User: The target is a carboxymuconolactone decarboxylase-like domain-containing protein from Actinomycetes: MNAEYARIPQIPQESTELLRRVVPPPNRPPLLYLAMAANPAVLRAYVEGPILGLHGLLHTGQLPADERELCILRVTARCRAEHEWGVHVAYFGKTSGLSSVQVAATVLGESVEQPWTPRQRAIVTVADAMVDLRELTDTELAEIDGVLSVATRTEIVAIAAQYLGISATCRALGLPPEPGAPRFPDAVSN

The starting binder is a nanobody: QVQLQESGGGLVQAGGSLRLSCAASGNINSNLQMGWYRQAPGKEREFVASINNDGDANYADSVKGRFTISRDNAKNTVYLQMNSLKPEDTAVYYCAVMINPLVFPGGIVAYWGQGTQVTVSS

The predicted pose of the binder on its target:
């Protein structure tokens, strides 16, 4: 998908009007929005949706920023959705409270020493089970029951499910990294 | 649901000052930016100023040095002090809550206020 502004006239007028309202000049729309804009109903669904939309759960939920972003970074890393992982590191890595070691560990996983508190480990366990589309084991449930309430787990599952979908979308559309967004860390090369 | 209520607009002579306020009600994530846009008749809405929760501010070039944005996090209220006003500052001023800081300087607008009219007479 080519996301250059020079191709905006190929975007339906309804999409152009929506983008102008939510991203007024001089700002440029995110590449994901530009990709969705070919279909105004799809763009509107992303912009106005109940979870990922501008007014949705991602921005109004009860998860602390570090836990929300840990879930998102782990799901996107496991799905190899570098575009979306990088966007979230750029936007929320500094303000979420996650350390650079923790951010890198979302990608490098078992290749590095695990930097998780018990609560963070539980979040990673849920995210990994979501990516694998599997049930939690009895051992995993014991870990989770001690540190995550049902209400918190429900929000984590909802966010993880949406970022599975976004990860698939970003990969299927071949979205390039946003300008200035971090890339996946590489444990074996420089 | 977030609702934004602007106040402080009005008629002022060139060279004068106004202070706009915008109070946000509802559940706002404290990491969101707040700010101001304006729209003159027949023109596109344009960015004026933004401020994050830490107090870092950004300004459009046309208002730098004349306008100052500030924020009271306890009240979820943002202020725009407008000094040395010019007739070209005449516009409806909209409060905004913004997400996605990679879209600089103002981000993606999640919520708009209803607007307050500022008229600068010569």
């Amino acid at each position: 998908m080519n996301a250059e502004y020079a191709r905006i006239p190929q975007i339906p007028q309804e999409s152009t009007e929506l983008l102008r309202r939510v991203v007024p000049p001089p700002n440029r729309p995110p590449l994901l929005y530009l990709a969705m804009a070919a279909n105004p109903a799809v763009l509107r669904a992303y912009v106005e949706g109940p979870i990922l939309g501008l007014h949705g759960l991602l921005h109004t939920g009860q998860l602390p920023a570090d836990e929300r972003e840990l879930c998102i970074l782990r799901v996107t890393a496991r799905c190899r959705a570098e575009h979306e992982w990088g966007v979230h590191v750029a936007y929320f890595g500094k303000t979420s409270g996650l350390s650079s070691v923790q951010v890198a560990a979302t990608v490098l996983g078992e290749s590095v020493e695990q930097p998780w508190t018990p609560r963070q480990r539980a979040i990673v366990t849920v995210a990994d089970a979501m990516v694998d589309l599997r049930e939690l084991t009895d051992t995993e449930l014991a870990e989770i029951d001690g540190v995550l309430s049902v209400a918190t787990r429900t929000e984590i599952v909802a966010i993880a499910a949406q970022y599975l979908g976004i990860s698939a979308t970003c990969r299927a559309l071949g979205l390039p990294p946003e300008p200035g967004a971090p890339r996946f860390p590489d444990a074996v090369s420089n | 649901q977030v609702q934004l209520q602007e106040s402080g607009g009005g008629l002022v002579q060139a060279g004068g000052s106004l202070r706009l306020s915008c109070a946000a009600s509802g559940n706002i994530n404290s990491n969101l930016q707040m700010g101001w846009y304006r729209q003159a008749p027949g023109k596109e809405r344009e960015f004026v100023a933004s401020i994050n929760n830490d107090g870092d501010a950004n300004y459009a070039d046309s208002v730098k040095g004349r306008f100052t944005i500030s924020r009271d996090n306890a009240k979820n209220t943002v202020y725009l002090q407008m000094n040395s006003l010019k007739p070209e500052d005449t516009a409806v001023y909209y409060c905004a809550v913004m997400i996605n800081p990679l879209v600089f300087p103002g981000g993606i607008v999640a919520y708009w206020g209803q607007g307050t009219q500022v008229t600068v007479s010569s």

Where do they meet?

Model: The binder's CDR3 lies against the target's Val22 to Pro30 stretch, Leu54, His55, His59 and Tyr91, while its framework meets target Arg20, Arg21 and Pro24. Numbering is sequential along each chain, with no antibody scheme. Every structure and outcome here is computed rather than measured.

User: The first candidate carries N29K, L102V and V109L. Binder Asn29 grazes target His59 and Arg68, Leu102 holds target Tyr91, and Val109 meets target Val22 and Pro24. How does it fare?

Model: It comes out behind the start in the prediction. No reliable pose emerges, and no single mutation can be blamed.

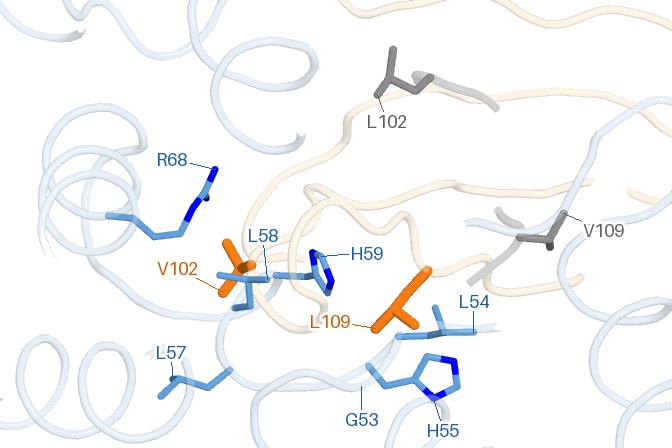
L102V and V109L laid onto the earlier pose, with target Leu54, His55 and His59 drawn; old side chains are gray, new ones orange and target residues blue. Only one of the repeated predictions is pictured each time, with dashes for its possible hydrogen bonds; a bond that most other predictions lack is treated as absent in the text.

User: What about I99D? Binder Ile99 rests against target Leu54 and His59.

Model: The prediction puts it behind, with its placement uncertain. Burying a charge in a largely nonpolar contact is probably costly.

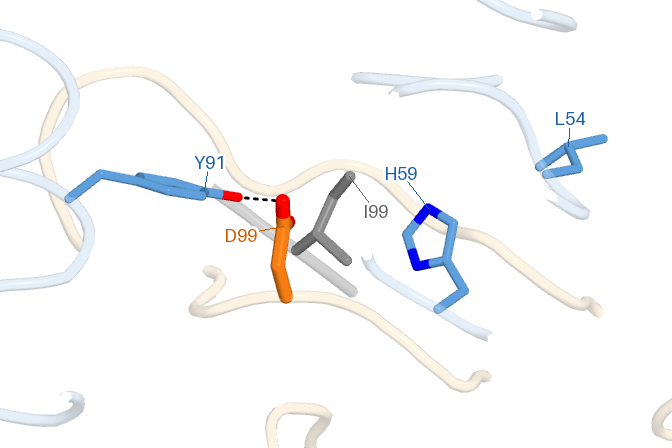
I99D with target Leu54, His59 and Tyr91.

User: And I99H with V109L, changing that same isoleucine and the valine beside target Pro24?

Model: This falls far behind, again without a dependable pose. Position 99 may dislike polar groups, though V109L could contribute.

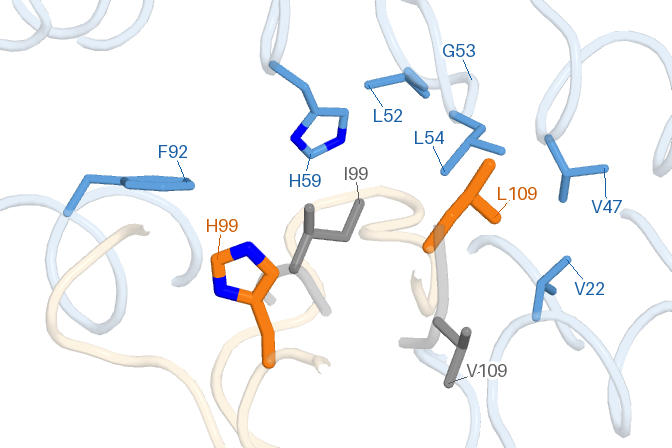
I99H and V109L with target Val22, Leu54 and His59.

User: D54K changes binder Asp54 in CDR2, which has no lasting contact with the target.

Model: It comes out ahead in the prediction and becomes the incumbent, the best design so far. Binder Lys54 only brushes target Lys94 and Thr95, which hardly explains the gain.

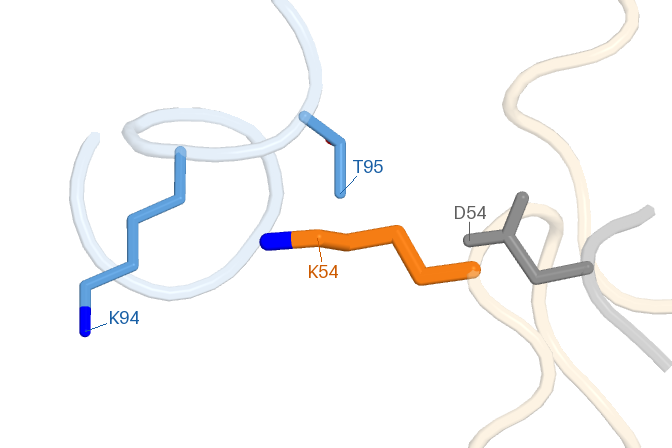
D54K with target Lys94 and Thr95.

User: What of A110L? Binder Ala110 touches target Leu54, and its backbone hydrogen-bonds to target His55.

Model: It lands far behind the incumbent. The leucine meets target His59 instead, and the binder repositions: its Ile99 and Ile108 leave target Leu54, while its Phe104 settles against target Tyr91. The extra bulk seems not to fit this arrangement of the loop.

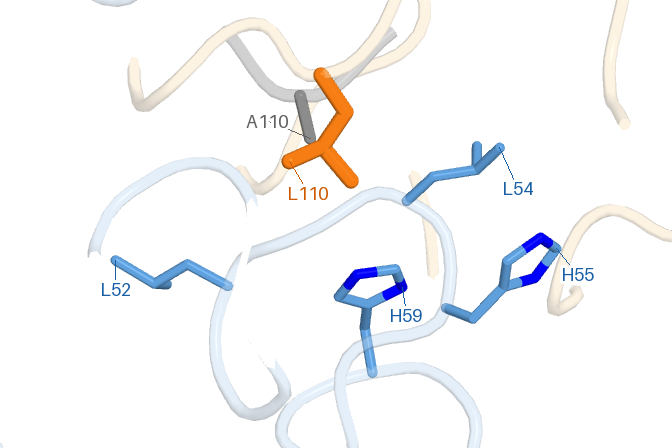
A110L with target Leu54, His55 and His59.

User: Now K54E, N100S and Y111F. Binder Lys54 skims target Lys94 and Thr95, Asn100's backbone bonds to target Tyr91, and Tyr111 leans on target His55.

Model: The prediction places this behind. Binder Glu54 makes no persistent contact, Ser100 only grazes target Tyr91, and Phe111 keeps target His55. The lost hydrogen bond may matter, as may the return of an acid at 54.

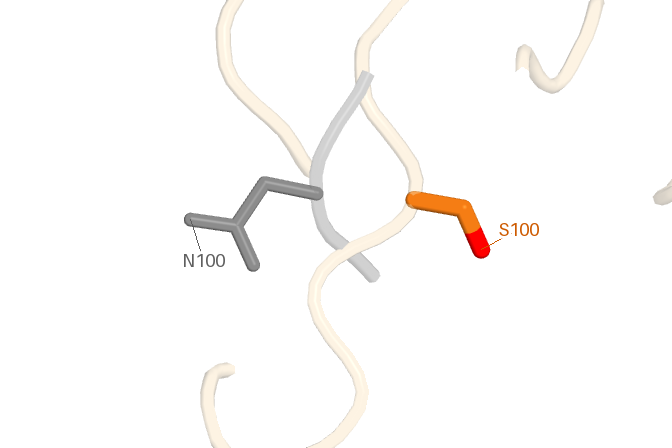
N100S, with the old binder laid onto the new pose and no target residue near enough to draw.

User: How about F104G with A110L? Binder Phe104 brushes target Asn27 and Arg28, and Ala110 still contacts target Leu54 and His55.

Model: The pair comes out ahead, and both mutations enter the incumbent. Binder Leu110 lies against target His59, Ile99 moves to target Phe92, and the backbones of Asn29 and Val103 bond to target His59 and Asn27 respectively. Since A110L alone falls far behind, Gly104 makes the difference here, perhaps by letting the loop relax around the leucine.

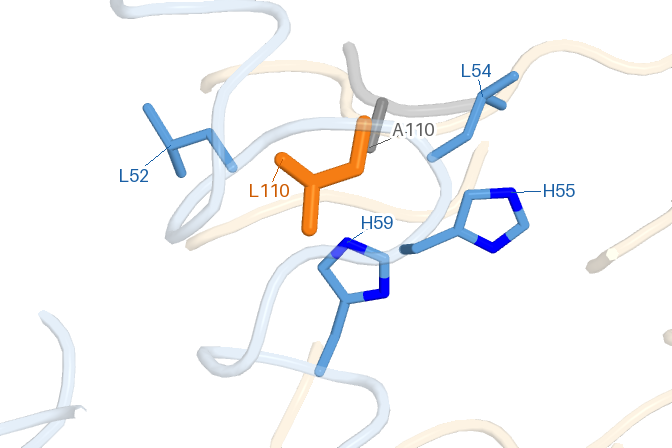
A110L with target Leu52, Leu54, His55 and His59.

User: And G107A? Binder Gly107 makes a backbone hydrogen bond to target Asn27.

Model: It drops far behind in the prediction. That bond disappears, binder Val103 also loses Asn27, and binder Pro105 leaves target Pro26. The loop probably needs glycine's small size or unusual backbone angles here.

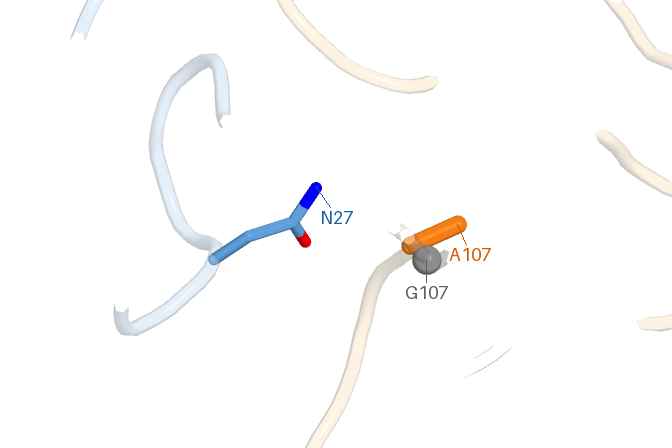
G107A with target Asn27.

User: Take L102E, G106L and G107S. Binder Leu102 nestles against target Ala90, Tyr91 and Glu178, Gly106 skims target Asn27, and Gly107 bonds to it.

Model: This trails by a wide margin. The binder moves, its Leu106 reaching target Pro30 and Tyr91 while Glu102 disengages and Ser107 lacks the Asn27 bond. An acid near target Glu178 and the loss of glycines are both plausible causes.

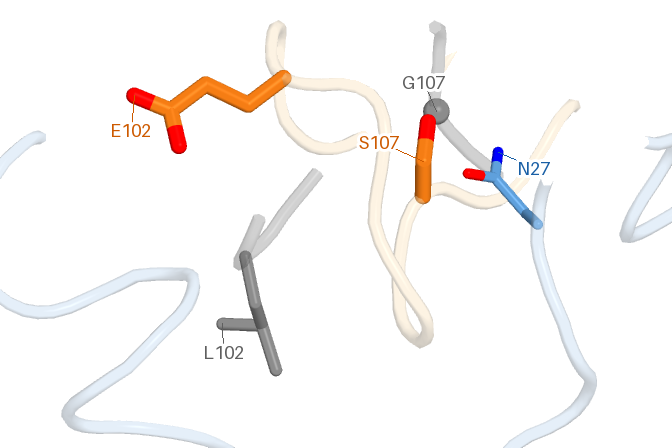
L102E and G107S with target Asn27, the old binder laid onto the new pose.

User: What about P101G, L102F and V103T? Binder Pro101 grazes target Asn27 and Tyr91, Leu102 has those same partners as before, and Val103's backbone bonds to target Asn27.

Model: The prediction puts it ahead, so all three carry forward. Binder Phe102 keeps the leucine's partners and adds target Ala181, while Thr103 rests on target Arg28 and bonds to its backbone. Backbone bonds to target Asn27 now come from binder Gly104 and Gly106. Fuller packing and a freer loop may both help, but the credit cannot be divided.

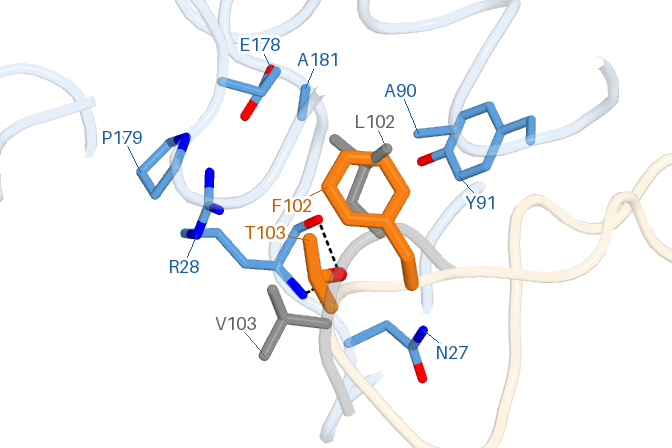
L102F and V103T with target Arg28, Ala90, Tyr91, Glu178 and Ala181.

User: Next come G101N, G106T and G107A. Binder Gly101 brushes target Asn27 and Tyr91, Gly106 bonds to Asn27, and Gly107 skims it and target Val22 to Pro24.

Model: It comes out far behind. Binder Thr106 loses the bond, and Thr103 lets go of target Arg28. The added side chains likely distort the turn, consistent with G107A alone.

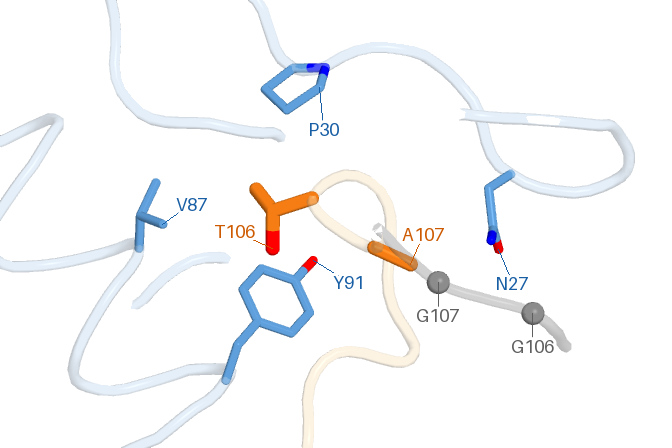
G106T and G107A with target Asn27, Pro30 and Tyr91.

User: And F102Y, G107R and L110P? Binder Phe102 sits between target Tyr91 and Ala181, Gly107 passes lightly over the target's loop, and Leu110 meets target His59.

Model: The incumbent stays far ahead in the prediction. Binder Tyr102 retains only target Tyr91, Arg107 gains no firm contact, and Pro110 keeps target His59. With binder Thr103 and Gly104 also losing their hydrogen bonds, the loop appears unseated.

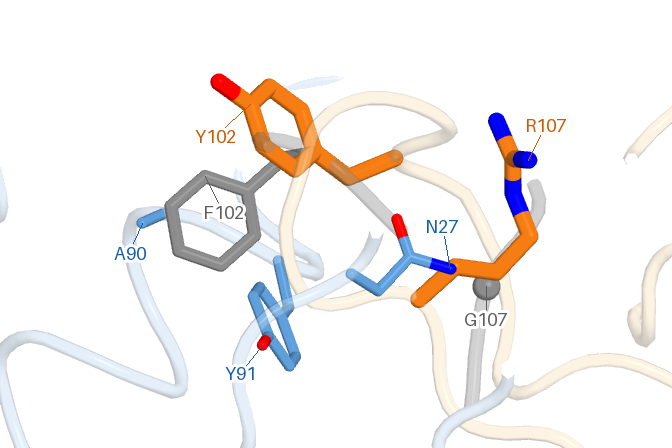
F102Y and G107R with target Asn27, Ala90 and Tyr91, the old binder laid onto the new pose.

User: In CDR1, what do N29S and N31F do? Binder Asn29 lies against target His59, and Asn31 grazes target Ala65 and Thr95.

Model: They come out about level, and the incumbent stays. Binder Phe31 gains target Ala65, Arg68 and Phe92, but Ser29 loosens from His59 and binder Tyr111 loses a bond to target Leu54's backbone. Gains and losses may cancel.

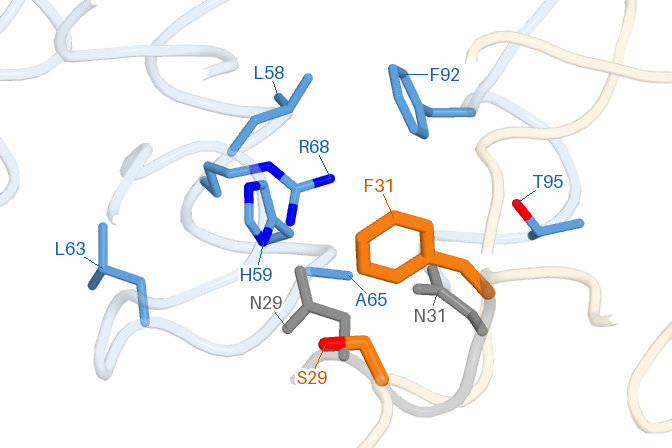
N29S and N31F with target His59, Ala65, Arg68 and Phe92.

User: Consider F102W, G107N and I108R. Binder Phe102 and Gly107 sit as before, and Ile108 presses against target Tyr33 and Tyr91.

Model: The prediction leaves this far behind. Binder Trp102 only brushes target Tyr91, although Asn107 meets target Asn27 and Arg108 bonds to target Tyr33 and the backbones of Val47 and Leu52. Those bonds probably cannot repay the lost packing and a buried charge.

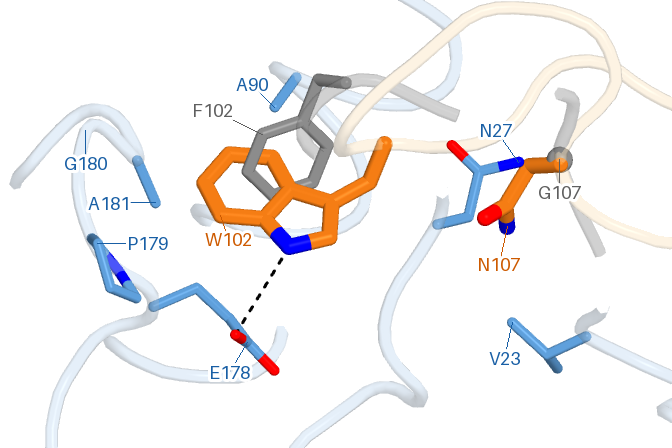
F102W and G107N with target Asn27, Ala90, Glu178 and Ala181.

User: What about N31D and T103I? Binder Asn31 lightly touches target Ala65 and Thr95, and Thr103 holds target Arg28.

Model: It is roughly a tie, so neither is kept. Binder Asp31 forms a salt bridge with target Arg68. Ile103 still lies against target Arg28, trading the bond there for a backbone bond to target Asn27, which suggests the threonine hydroxyl is replaceable.

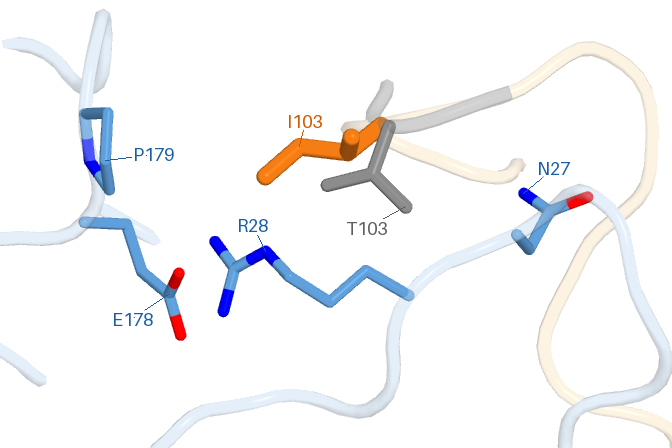
T103I with target Asn27, Arg28 and Glu178.

User: And I28Y with G104R? Binder Ile28 has no regular partner, and Gly104's backbone bonds to target Asn27.

Model: This candidate comes out far behind. Binder Tyr28 merely grazes target His59, Arg104 disengages, and Ile108 loses target Tyr33 and Tyr91. A large side chain at 104 may reshape the loop, though I28Y is not ruled out.

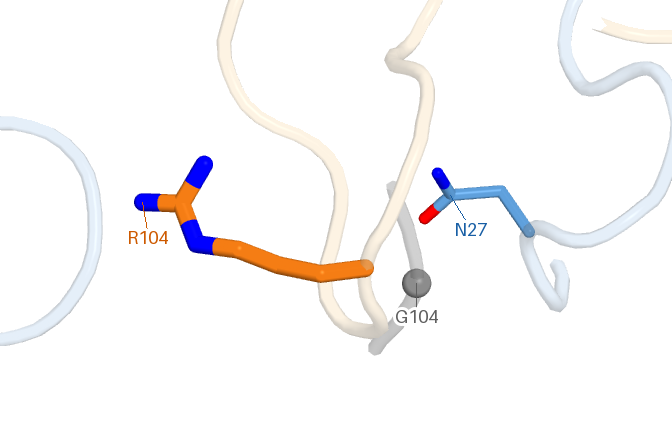
G104R with target Asn27.

User: What does G107Q do alone? Binder Gly107 skims target Val22 to Pro24 and Asn27.

Model: It ends up far behind in the prediction. The glutamine bonds to target Tyr91 and Arg28's backbone, but binder Thr103 loses its own bond there, Phe102 leaves target Ala90, and Pro105 leaves target Pro26. It seems to gain contacts by displacing its neighbours.

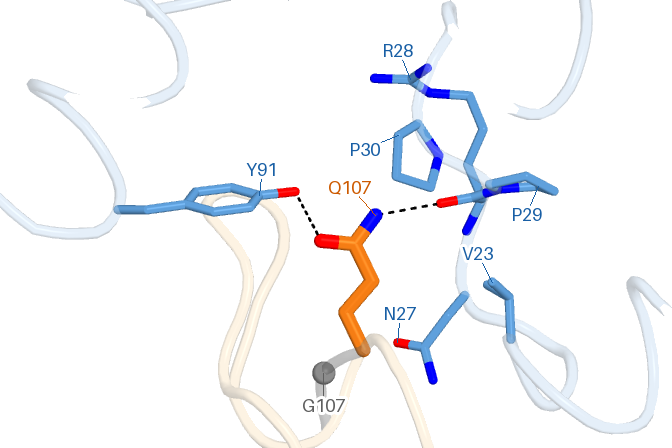
G107Q with target Asn27, Arg28 and Tyr91.

User: And P105Y with L110T? Binder Pro105 rests on target Pro26, and Leu110 on target His59.

Model: The prediction puts the pair far behind. Binder Tyr105 keeps target Pro26, and Thr110 turns to target Leu54 and His55, as alanine did. Binder Thr103 loses target Arg28 and Gly104 its bond to target Asn27, so either mutation may have unsettled the loop.

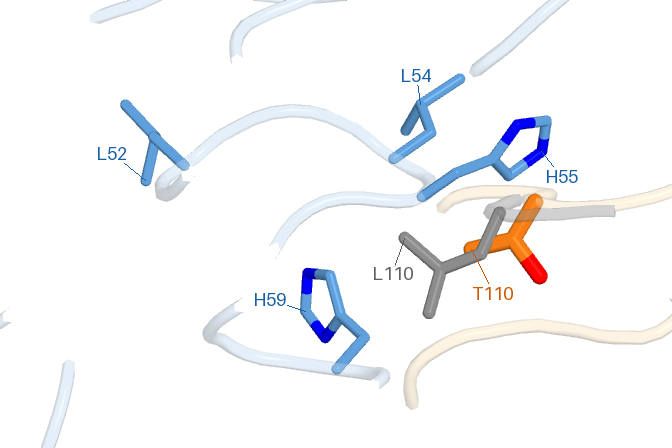
L110T with target Leu54, His55 and His59.

User: Which design is best overall?

Model: The one carrying D54K, P101G, L102F, V103T, F104G and A110L: QVQLQESGGGLVQAGGSLRLSCAASGNINSNLQMGWYRQAPGKEREFVASINNKGDANYADSVKGRFTISRDNAKNTVYLQMNSLKPEDTAVYYCAVMINGFTGPGGIVLYWGQGTQVTVSS

It comes out far ahead of the start in the prediction, with a confidently modelled interface.

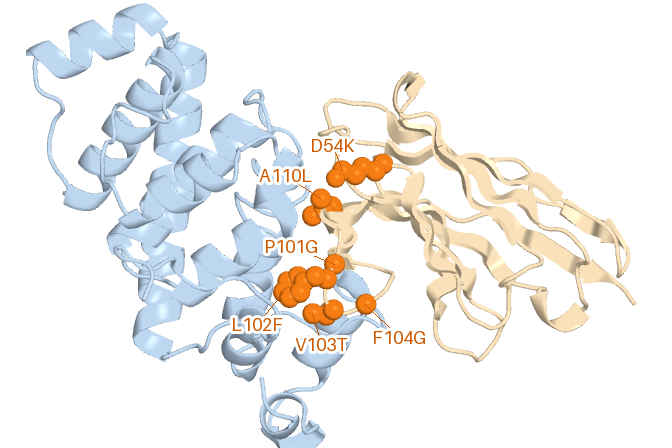
The whole final complex, target pale blue and binder pale orange, with side chains that differ from the start as orange spheres.

User: What does this target want from a binder?

Model: The predictions favor a CDR3 with nonpolar anchors around a glycine-rich turn. Binder Ile99 meets target Leu58, Tyr91 and Phe92, and Ile108 meets target Tyr33 and Tyr91. Phe102 fits among target Ala90, Tyr91, Glu178 and Ala181, where tyrosine and tryptophan, tried only alongside other mutations, keep less contact. Leu110 suits target His59 when paired with Gly104.

In the turn, binder Gly104 and Gly106 offer their backbones to target Asn27, Pro105 covers target Pro26, and threonine or isoleucine at 103 lies along target Arg28. Binder Val109 and Trp112 bond to the backbones of target Val22 and Arg21 and join Tyr37 around target Pro24, while Tyr111 holds target Leu54 and His59. Lysine is favored over aspartate at binder position 54, for unclear reasons, and extra contacts at binder position 31 bring no net predicted gain.

The predictions argue most clearly against any side chain at binder position 107 and against aspartate at 99. Less certainly, they disfavor charges at 102 and 108 and bulk at 104 and 106.